The target is a DinB-like domain-containing protein from Bacteroidota.

Target sequence: MKAVDKDRLLDDLGKLVDDHIQSAVAVFQNMHSELLVKPAVNGGWSIAQCLEHLNRYGNYYIPLIRQGLARQKELTTGGTFKSGVIGAYFTRMMDPDKGKKKMRAFKEYIPGVELDGHAVVAEFIRQQEMLLTCIGWARRADLKGTRIPVSIMKWLKLRLGDVLQFVVMHDERHIRQAKRNCPMD

Starting nanobody, numbered sequentially along the chain: QVQLVESGGGLVQPGGSLRLSCAASGSIDVLFDVGWYRQAPGKQRELVAHISRDGDTDYADSVKGRFTISRDNAKNTVYLQMNSLKPEDTAVYYCNEDPPYYGGRRYSSGRYYYSWGQGTQVTVSS

Modelled complex:
């Protein structure tokens, strides 16, 4: 994998997270609850189900990312980041422009059908705000040396920089999915 | 949402000292940049002292030279040593983790990771 500028990578991820927060605040938060839980036209996930799916991933990754950032004894600024082969694969798989159009969720991350839509949106906003702080703290972190276990294969640890990328890409994937359910009138 | 726990307040005479502690409640919880705040009755909550994760400190003018903020990263705890206390220092004292600020950007829309705790009362009175 080619090395990239660390600060530019984090700025790009931060911009995406800002956009995800803006979508939730400006669009999803203001929708009627029945629209939030209405299944997609094709029988796929509702807006609330998409966000609940993301919230379950955040329940796992956000605390571990924070802990990995906080445990570093020496802080680093600037420099480059190079993705691991497996981490780059996961990031590409989650990327809505590069990955598969259809993917199955693992059992632990299949959202339920009876959701409080506004509560799910509020939790998503809270988690994205926390993820944004993690991206901020990451500017002074070693993105290679800090390793995070993958939620579905906990023996597999990825570089923090790869975890940040695939979490944000996974958010982007399901935000785009959720937006397809919004009325376009 | 996990709260931070403040402790160490009490009643002291003018010129006395107190040491406040700020700790996260769980073993997985961690602290980055931490601010000590105070709120007197009928007043807004105000920043008193701030410490970065690197140990860089900053103080409100009203407490400079009298208060010292410090941290013990092994215990995940932040302290406020308050010396030469005055009646004006009477307030409920709170701590919270401040979001990062780099390159002119705030990495938050104003939300805190931890909920505000109950605080610890400091009363300076004869």
């Amino acid at each position: 994998m080619k090395a990239v500028d660390k600060d530019r990578l984090l700025d790009d991820l931060g911009k995406l997270v800002d956009d995800h927060i803006q979508s939730a605040v400006a669009v999803f938060q203001n929708m009627h609850s029945e629209l939030l839980v209405k299944p997609a036209v094709n029988g796929g996930w509702s807006i609330a189900q998409c966000l609940e799916h993301l919230n379950r991933y955040g329940n796992y990754y956000i605390p571990l990312i924070r802990q990995g950032l906080a445990r570093q004894k020496e802080l680093t600024t600037g420099g480059t980041f190079k993705s691991g082969v497996i981490g780059a694969y996961f990031t590409r798989m989650m990327d809505p422009d590069k990955g598969k159009k259809k993917m199955r969720a693992f059992k632990e991350y299949i959202p339920g059908v009876e959701l409080d839509g506004h509560a799910v949106v509020a939790e998503f906003i809270r988690q994205q705000e926390m993820l944004l702080t993690c991206i901020g703290w990451a500017r002074r972190a070693d993105l290679k040396g800090t390793r995070i276990p993958v939620s579905i294969m906990k023996w597999l640890k990825l570089r923090l920089g790869d975890v940040l990328q695939f979490v944000v890409m996974h958010d982007e994937r399901h935000i785009r999915q959720a937006k397809r359910n919004c009325p376009m009138d | 949402q996990v709260q931070l726990v403040e402790s160490g307040g009490g009643l002291v005479q003018p010129g006395g000292s107190l040491r406040l502690s700020c700790a996260a409640s769980g073993s997985i919880d961690v602290l980055f940049d931490v601010g000590w705040y105070r709120q007197a009755p009928g007043k807004q909550r105000e920043l008193v002292a701030h410490i970065s994760r690197d140990g860089d400190t900053d103080y409100a003018d009203s407490v400079k030279g009298r208060f010292t903020i410090s941290r013990d990263n092994a215990k995940n705890t932040v302290y406020l040593q308050m010396n030469s206390l005055k009646p004006e220092d009477t307030a409920v004292y709170y701590c919270n983790e401040d979001p990062p600020y780099y390159g002119g950007r705030r990495y938050s829309s104003g939300r805190y990771y931890y909920s505000w705790g109950q605080g610890t009362q400091v009363t300076v009175s004869s």

All structures and binding effects described here are predicted by computation; none has been measured.

What happens when Asp33Leu removes a negative charge from the binder's CDR1? Predicted affinity falls sharply. Asp33 rests against the target's Trp137 in the starting design, whereas the mutant cannot be placed reliably on the target. Leucine might seem the more natural neighbour for an aromatic ring, and the contacts do not explain why it fares so poorly.

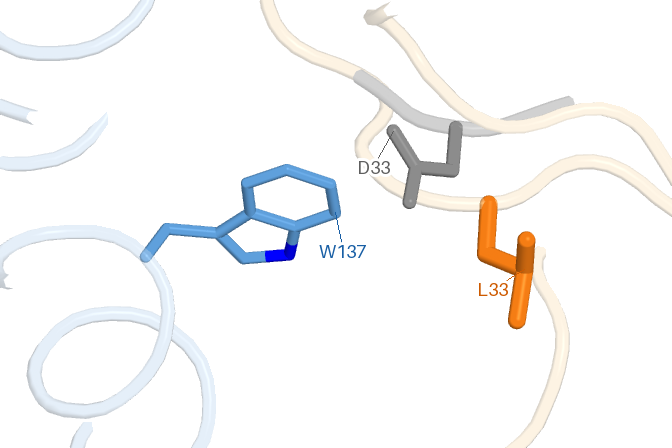
Asp33Leu is shown beside target Trp137, with the old side chain in gray, the new one in orange and the target in blue. In every panel, a dashed line is a polar contact in that particular model; the text goes by what most predictions agree on, which may be fewer bonds.

How does the binder take two conservative mutations, Phe32Tyr in CDR1 and Arg105Lys in CDR3? They bring a large fall in predicted affinity, with no trustworthy model of the complex. Phe32 normally nestles among the target's Arg66, Leu69, Ala70 and Trp137, where an added hydroxyl may be hard to bury. Binder Arg105 forms a salt bridge with target Asp18 and a hydrogen bond to the backbone of Gly14, a double role that lysine may struggle to fill. Either mutation could be responsible.

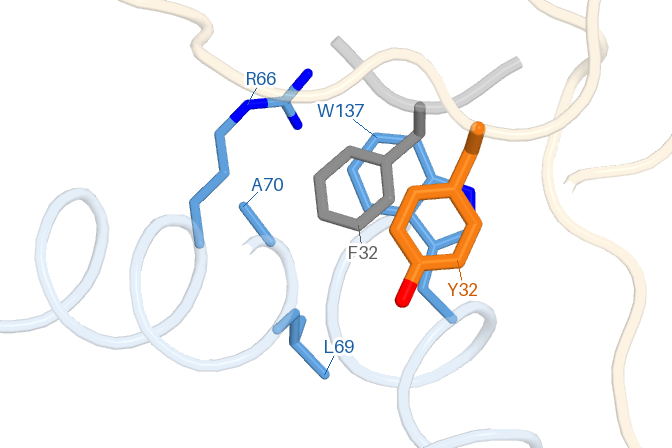
Phe32Tyr is shown among target Arg66, Leu69, Ala70 and Trp137.

What if two aromatic side chains shrink, with Phe32Ser in CDR1 and Tyr107His in CDR3? Predicted affinity falls steeply, and no dependable binding arrangement emerges. Serine offers little of phenylalanine's nonpolar surface. Tyr107 lies across the target's Leu132, Ile135, Gly136 and Arg139 and hydrogen-bonds to that arginine, a span histidine may be too short to cover. The two effects cannot be separated here.

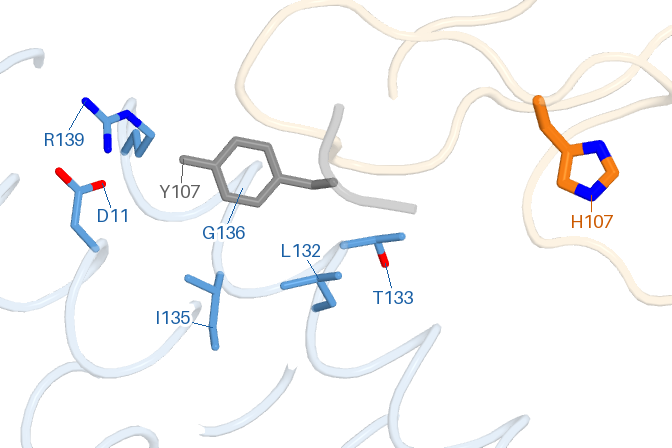
Tyr107His is overlaid on the earlier design's pose, near target Leu132, Ile135, Gly136 and Arg139.

Where does the design go with Val30Tyr in CDR1 and Tyr107Met in CDR3? Its predicted affinity falls a long way, and its position on the target becomes uncertain. Val30 touches target Ala70 while its backbone hydrogen-bonds to Arg66, so a bulky tyrosine could crowd that close approach. Methionine keeps position 107 hydrophobic but has neither the ring nor the hydroxyl. One or both changes may matter.

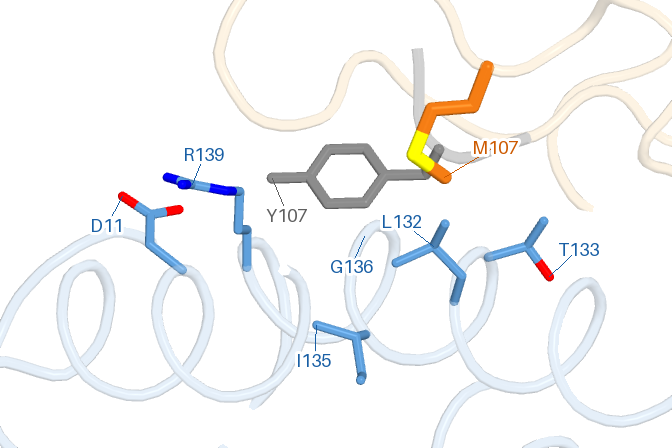
Tyr107Met is shown with target residues including Leu132, Ile135, Gly136 and Arg139.

What comes of combining Asp98Pro and Tyr113Trp within CDR3? Predicted affinity falls. Tyr113 contacts the target's Arg66 and Met130; tryptophan keeps both, reaches Ile62 and Arg126, and hydrogen-bonds to Arg126 through its backbone. Position 98 gives up a faint touch on target Trp137. The binder shifts, gaining contacts elsewhere while its Asp33 and Pro100 leave Trp137. A larger ring or a stiffer backbone may have reseated it less favourably, so extra contacts at one position need not improve the whole.

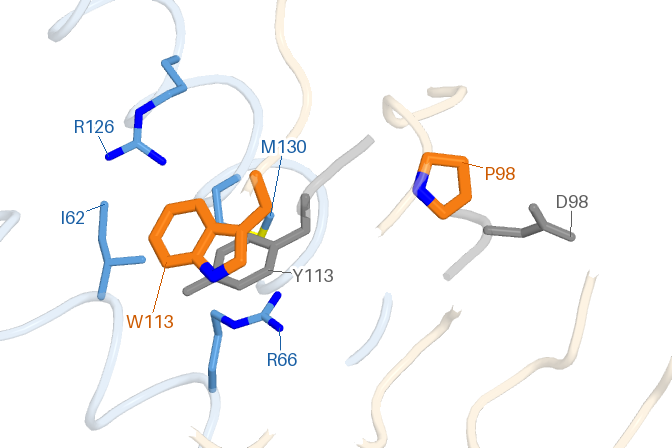
Tyr113Trp and Asp98Pro are shown with target Ile62, Arg66, Arg126 and Met130.

How much does it matter if Val30Ala alone trims a CDR1 side chain? The fall in predicted affinity is large, and the mutant has no well-defined place on the target. Alanine could in principle keep the backbone hydrogen bond to target Arg66. The result therefore suggests that valine's branched side chain matters, either by meeting target Ala70 or by shaping the loop.

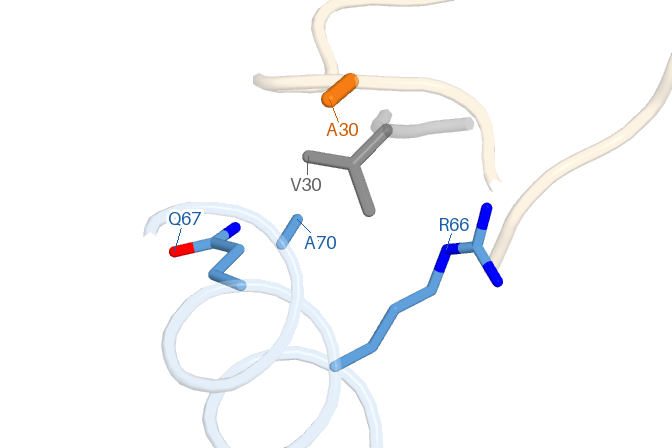
Val30Ala is shown beside target Arg66, Gln67 and Ala70.

What about two polar replacements, Val30Thr and Tyr107Asn? Predicted affinity falls heavily, leaving no reliable complex to inspect. Threonine preserves valine's shape but would bring a hydroxyl towards target Ala70, and asparagine probably cannot cover the helix surface from target Leu132 to Arg139 as tyrosine does. Lost nonpolar contact is a plausible cost at either site.

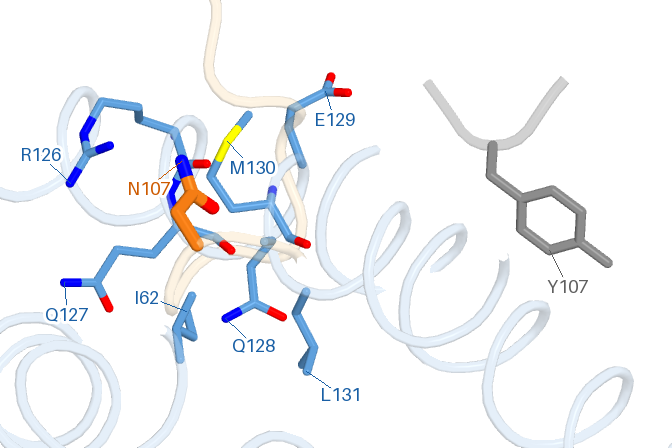
Tyr107Asn is overlaid on the earlier design's pose, with target Ile62 and Arg126 through Leu131 drawn.

Which way does Tyr107Glu move the design on its own? Predicted affinity falls far below that of the start. Glutamate could conceivably pair with target Arg139, tyrosine's hydrogen-bond partner, but no convincing bound structure appears. Since this mutant isolates position 107, it suggests that a complementary charge cannot stand in for the ring's broad contact with the helix.

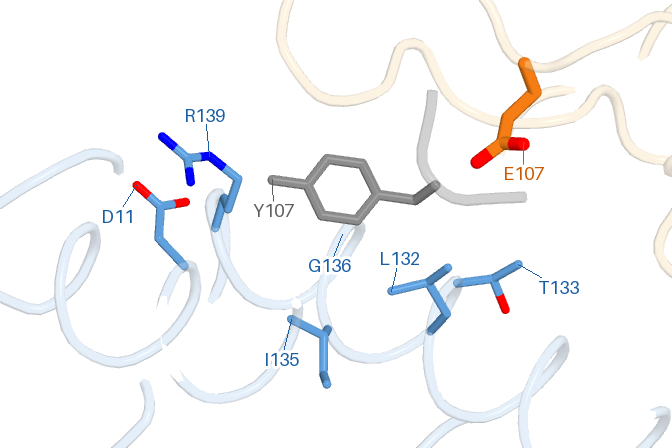
Tyr107Glu is overlaid on the earlier design's pose, near target Leu132, Ile135, Gly136 and Arg139.

And what does Ser108Asn do, one step along CDR3? It causes a steep fall in predicted affinity. Ser108 only grazes the target's Glu129 and Leu132, yet with asparagine the binding geometry becomes unclear. Such light contacts do not account for the loss, though the loop may need a small residue here.

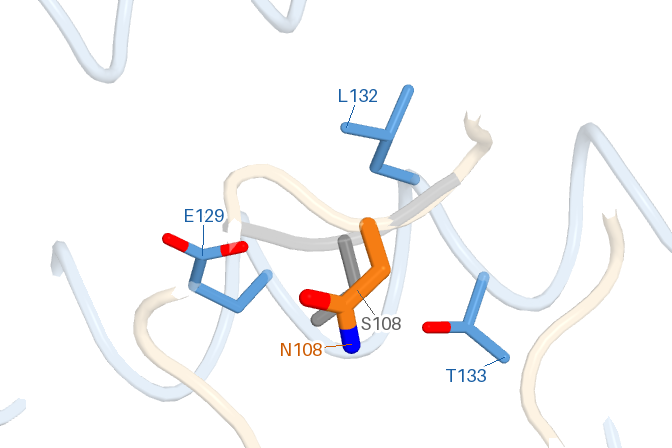
Ser108Asn is shown near target Glu129, Leu132 and Thr133.

How does CDR3 respond to gaining one ring and losing another, through Ser108Tyr and Tyr114Asn? Predicted affinity falls sharply, so the starting sequence remains the best design so far. Like Ser108, Tyr114 makes only light contact, in its case with target Arg66, and the mutant yields no credible placement for comparison. A disturbed loop shape is possible, but cannot be pinned on either mutation.

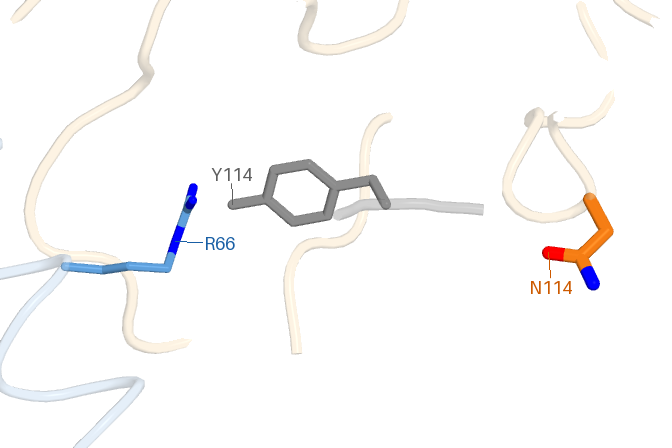
Tyr114Asn is overlaid on the earlier design's pose, beside target Arg66.

What follows from Asp54Trp in CDR2 together with Gly110Leu in CDR3? Predicted affinity rises, and this mutant becomes the best design so far. Asp54's salt bridge to target Arg140 is gone, but tryptophan spreads along the target loop of Gln72, Lys73, Glu74 and Leu75 and hydrogen-bonds to the Gln72 backbone. Leu110 just brushes target Glu129, where glycine had no lasting contact.

The binder also shifts. Its Arg53 meets target Ala70, Tyr107 meets Asp18, and Ser108 hydrogen-bonds to Gln22, while its Asp33 leaves Trp137, Tyr102 leaves Arg140, and Arg105 loses its hydrogen bond to Gly14. The indole's broad face and hydrogen-bond donor offer an appealing explanation for the gain, although neither mutation is tested alone.

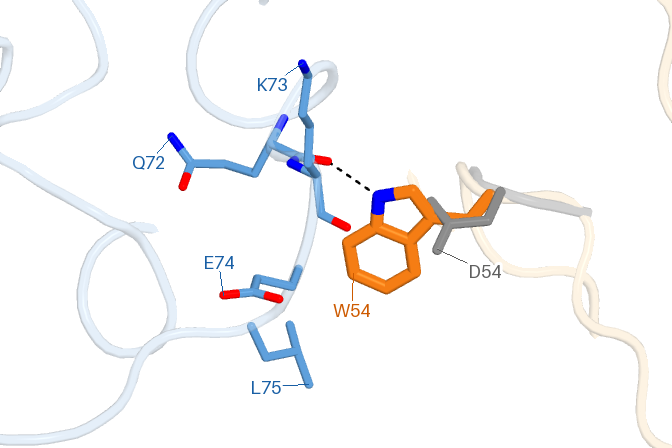
Asp54Trp is shown with target Gln72, Lys73, Glu74 and Leu75, the old binder overlaid on the new pose.

With Trp54 and Leu110 in place, what is the effect of Arg111Tyr in CDR3? A rise in predicted affinity makes this the best design so far. Arg111 has no persistent partner in the shifted complex, and tyrosine only skims target Glu129. Meanwhile, binder Trp54 no longer lies against target Gln72, and Ser108 and Ser109 lose hydrogen bonds to target Gln22 and Asp18, respectively. The contacts leave this improvement unexplained.

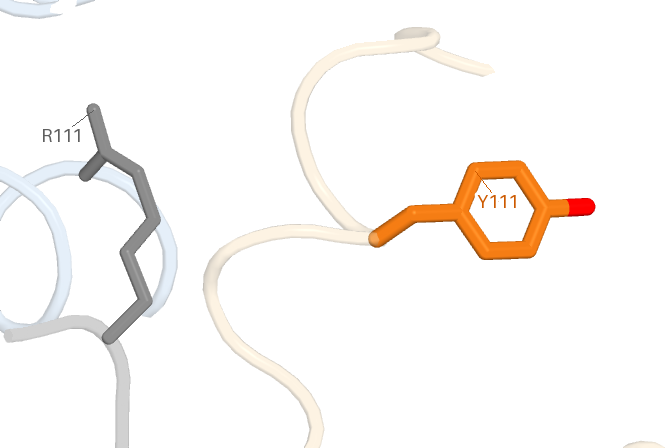
Arg111Tyr is shown with the old binder overlaid on the new pose and no target residue near enough to draw.

Keeping Tyr111 as well, what happens when Asp98Gly removes a side chain near the base of CDR3? Predicted affinity rises greatly, giving a new best design so far. Asp98 had been hydrogen-bonding through its backbone to target Trp137, whereas glycine makes only glancing contact with Thr133. The binder moves again: its Tyr111 settles against target Glu129 and Leu132 and its Asp29 against Ala70, while Pro100 parts from Trp137 and Tyr113 gives up contact with Arg126 and a backbone hydrogen bond to Glu129.

Glycine's flexibility, or the removal of a charge, may let the loop seat better. Rigid proline at this position belonged to a mutant with lower predicted affinity, which fits the first idea, but that mutant also carried Tyr113Trp.

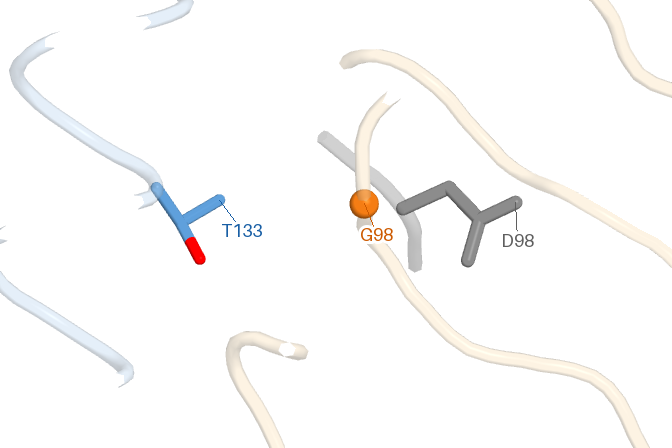
Asp98Gly is shown beside target Thr133.

What does Ser109Met do in the CDR3 of this Gly98 design? Predicted affinity stays about level, and the mutation is not kept. Ser109 now hydrogen-bonds to target Asp18 through both backbone and side chain and touches Ile21, while methionine finds no stable partner. Why losing these contacts costs so little is unclear; perhaps the bonds are worth little more than those the same groups make with water.

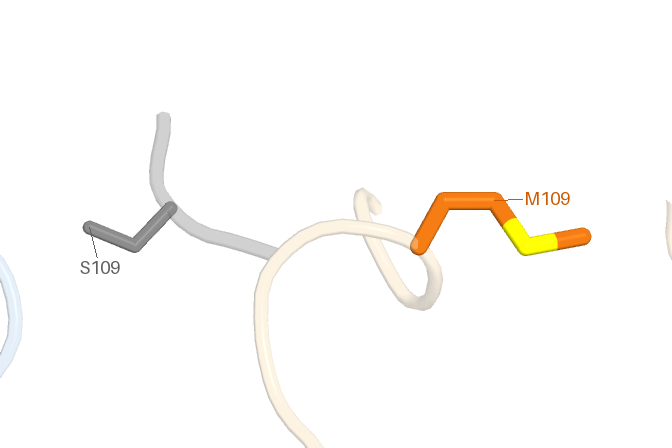
Ser109Met is shown with the old binder overlaid on the new pose, without any target residue in drawing range.

How does the same design fare when Phe32Leu swaps a CDR1 ring for a branched chain? Its predicted affinity falls, and phenylalanine stays. Leucine still meets the target's Arg66, Ala70 and Trp137 but misses Leu69. Binder Asp33 and Pro99 pick up contacts with Trp137, while Asp29 and Val30 come away from target Ala70 and Tyr111 from Glu129. Hydrophobicity alone seems insufficient at a site that the larger, flat ring fills more fully.

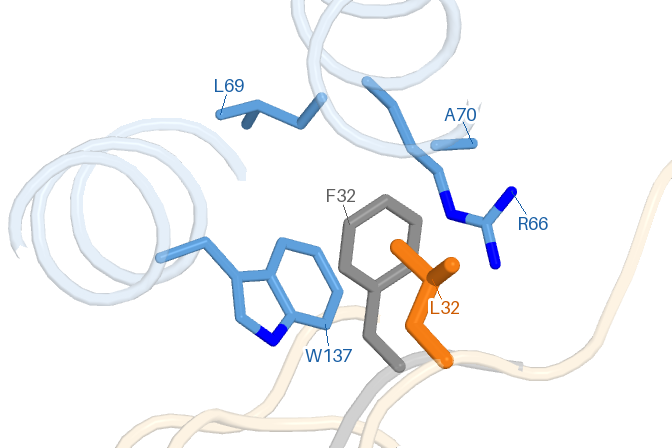
Phe32Leu is shown among target Arg66, Leu69, Ala70 and Trp137.

The best design overall carries Asp54Trp, Asp98Gly, Gly110Leu and Arg111Tyr. Its predicted affinity is far above that of the start, and its interface is modelled with confidence.

Final sequence: QVQLVESGGGLVQPGGSLRLSCAASGSIDVLFDVGWYRQAPGKQRELVAHISRWGDTDYADSVKGRFTISRDNAKNTVYLQMNSLKPEDTAVYYCNEGPPYYGGRRYSSLYYYYSWGQGTQVTVSS

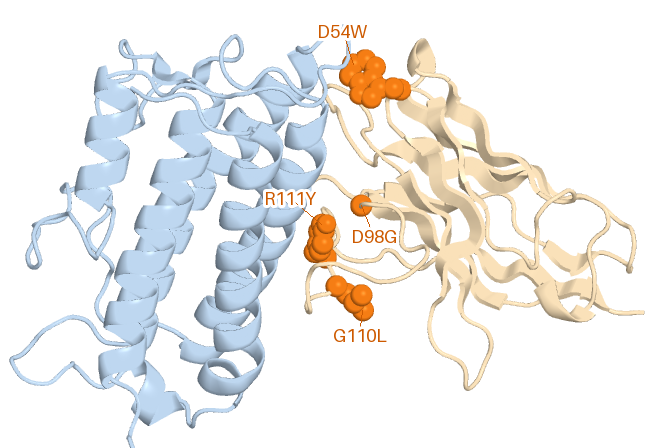
The whole final complex is shown with the target in pale blue, the binder in pale orange and the side chains that differ from the start as orange spheres.

So what does this target want from a binder? The predictions favour aromatic side chains against the helical surface around its Arg66 and Trp137. Binder Phe32 covers these along with Leu69 and Ala70, Tyr113 extends the contact to Met130, Thr133 and Cys134, and a compact, branched Val30 sits against Ala70. Target Arg66 also draws polar partners, forming salt bridges with binder Asp29 and Glu97 and hydrogen bonds with Tyr114 and the Val30 backbone.

In CDR2, the favoured design uses Arg53 to hydrogen-bond to the target backbone, a broad Trp54 to cover the loop from Lys73 to Leu75, and an acidic Asp56 to pair with Arg140. In CDR3, it has glycine at 98, leucine at 110 and tyrosines at 107 and 111. Tyr107 ends up against target Gly14, Lys15, Asp18 and Leu132, and Tyr111 against Glu129, Leu132 and Thr133. Binder Arg106 pairs with target Asp11, though it lies near the like charge of Arg139.

The predictions argue against shrinking the binder's Val30 or Phe32 and, at least in the starting design, against leucine at 33, replacing Tyr107 or enlarging Ser108. Position 109 tolerates methionine despite the lost hydrogen bonds, while lightly touching positions such as 98 and 108 matter greatly, which suggests that the shape of CDR3 deserves as much care as its direct contacts.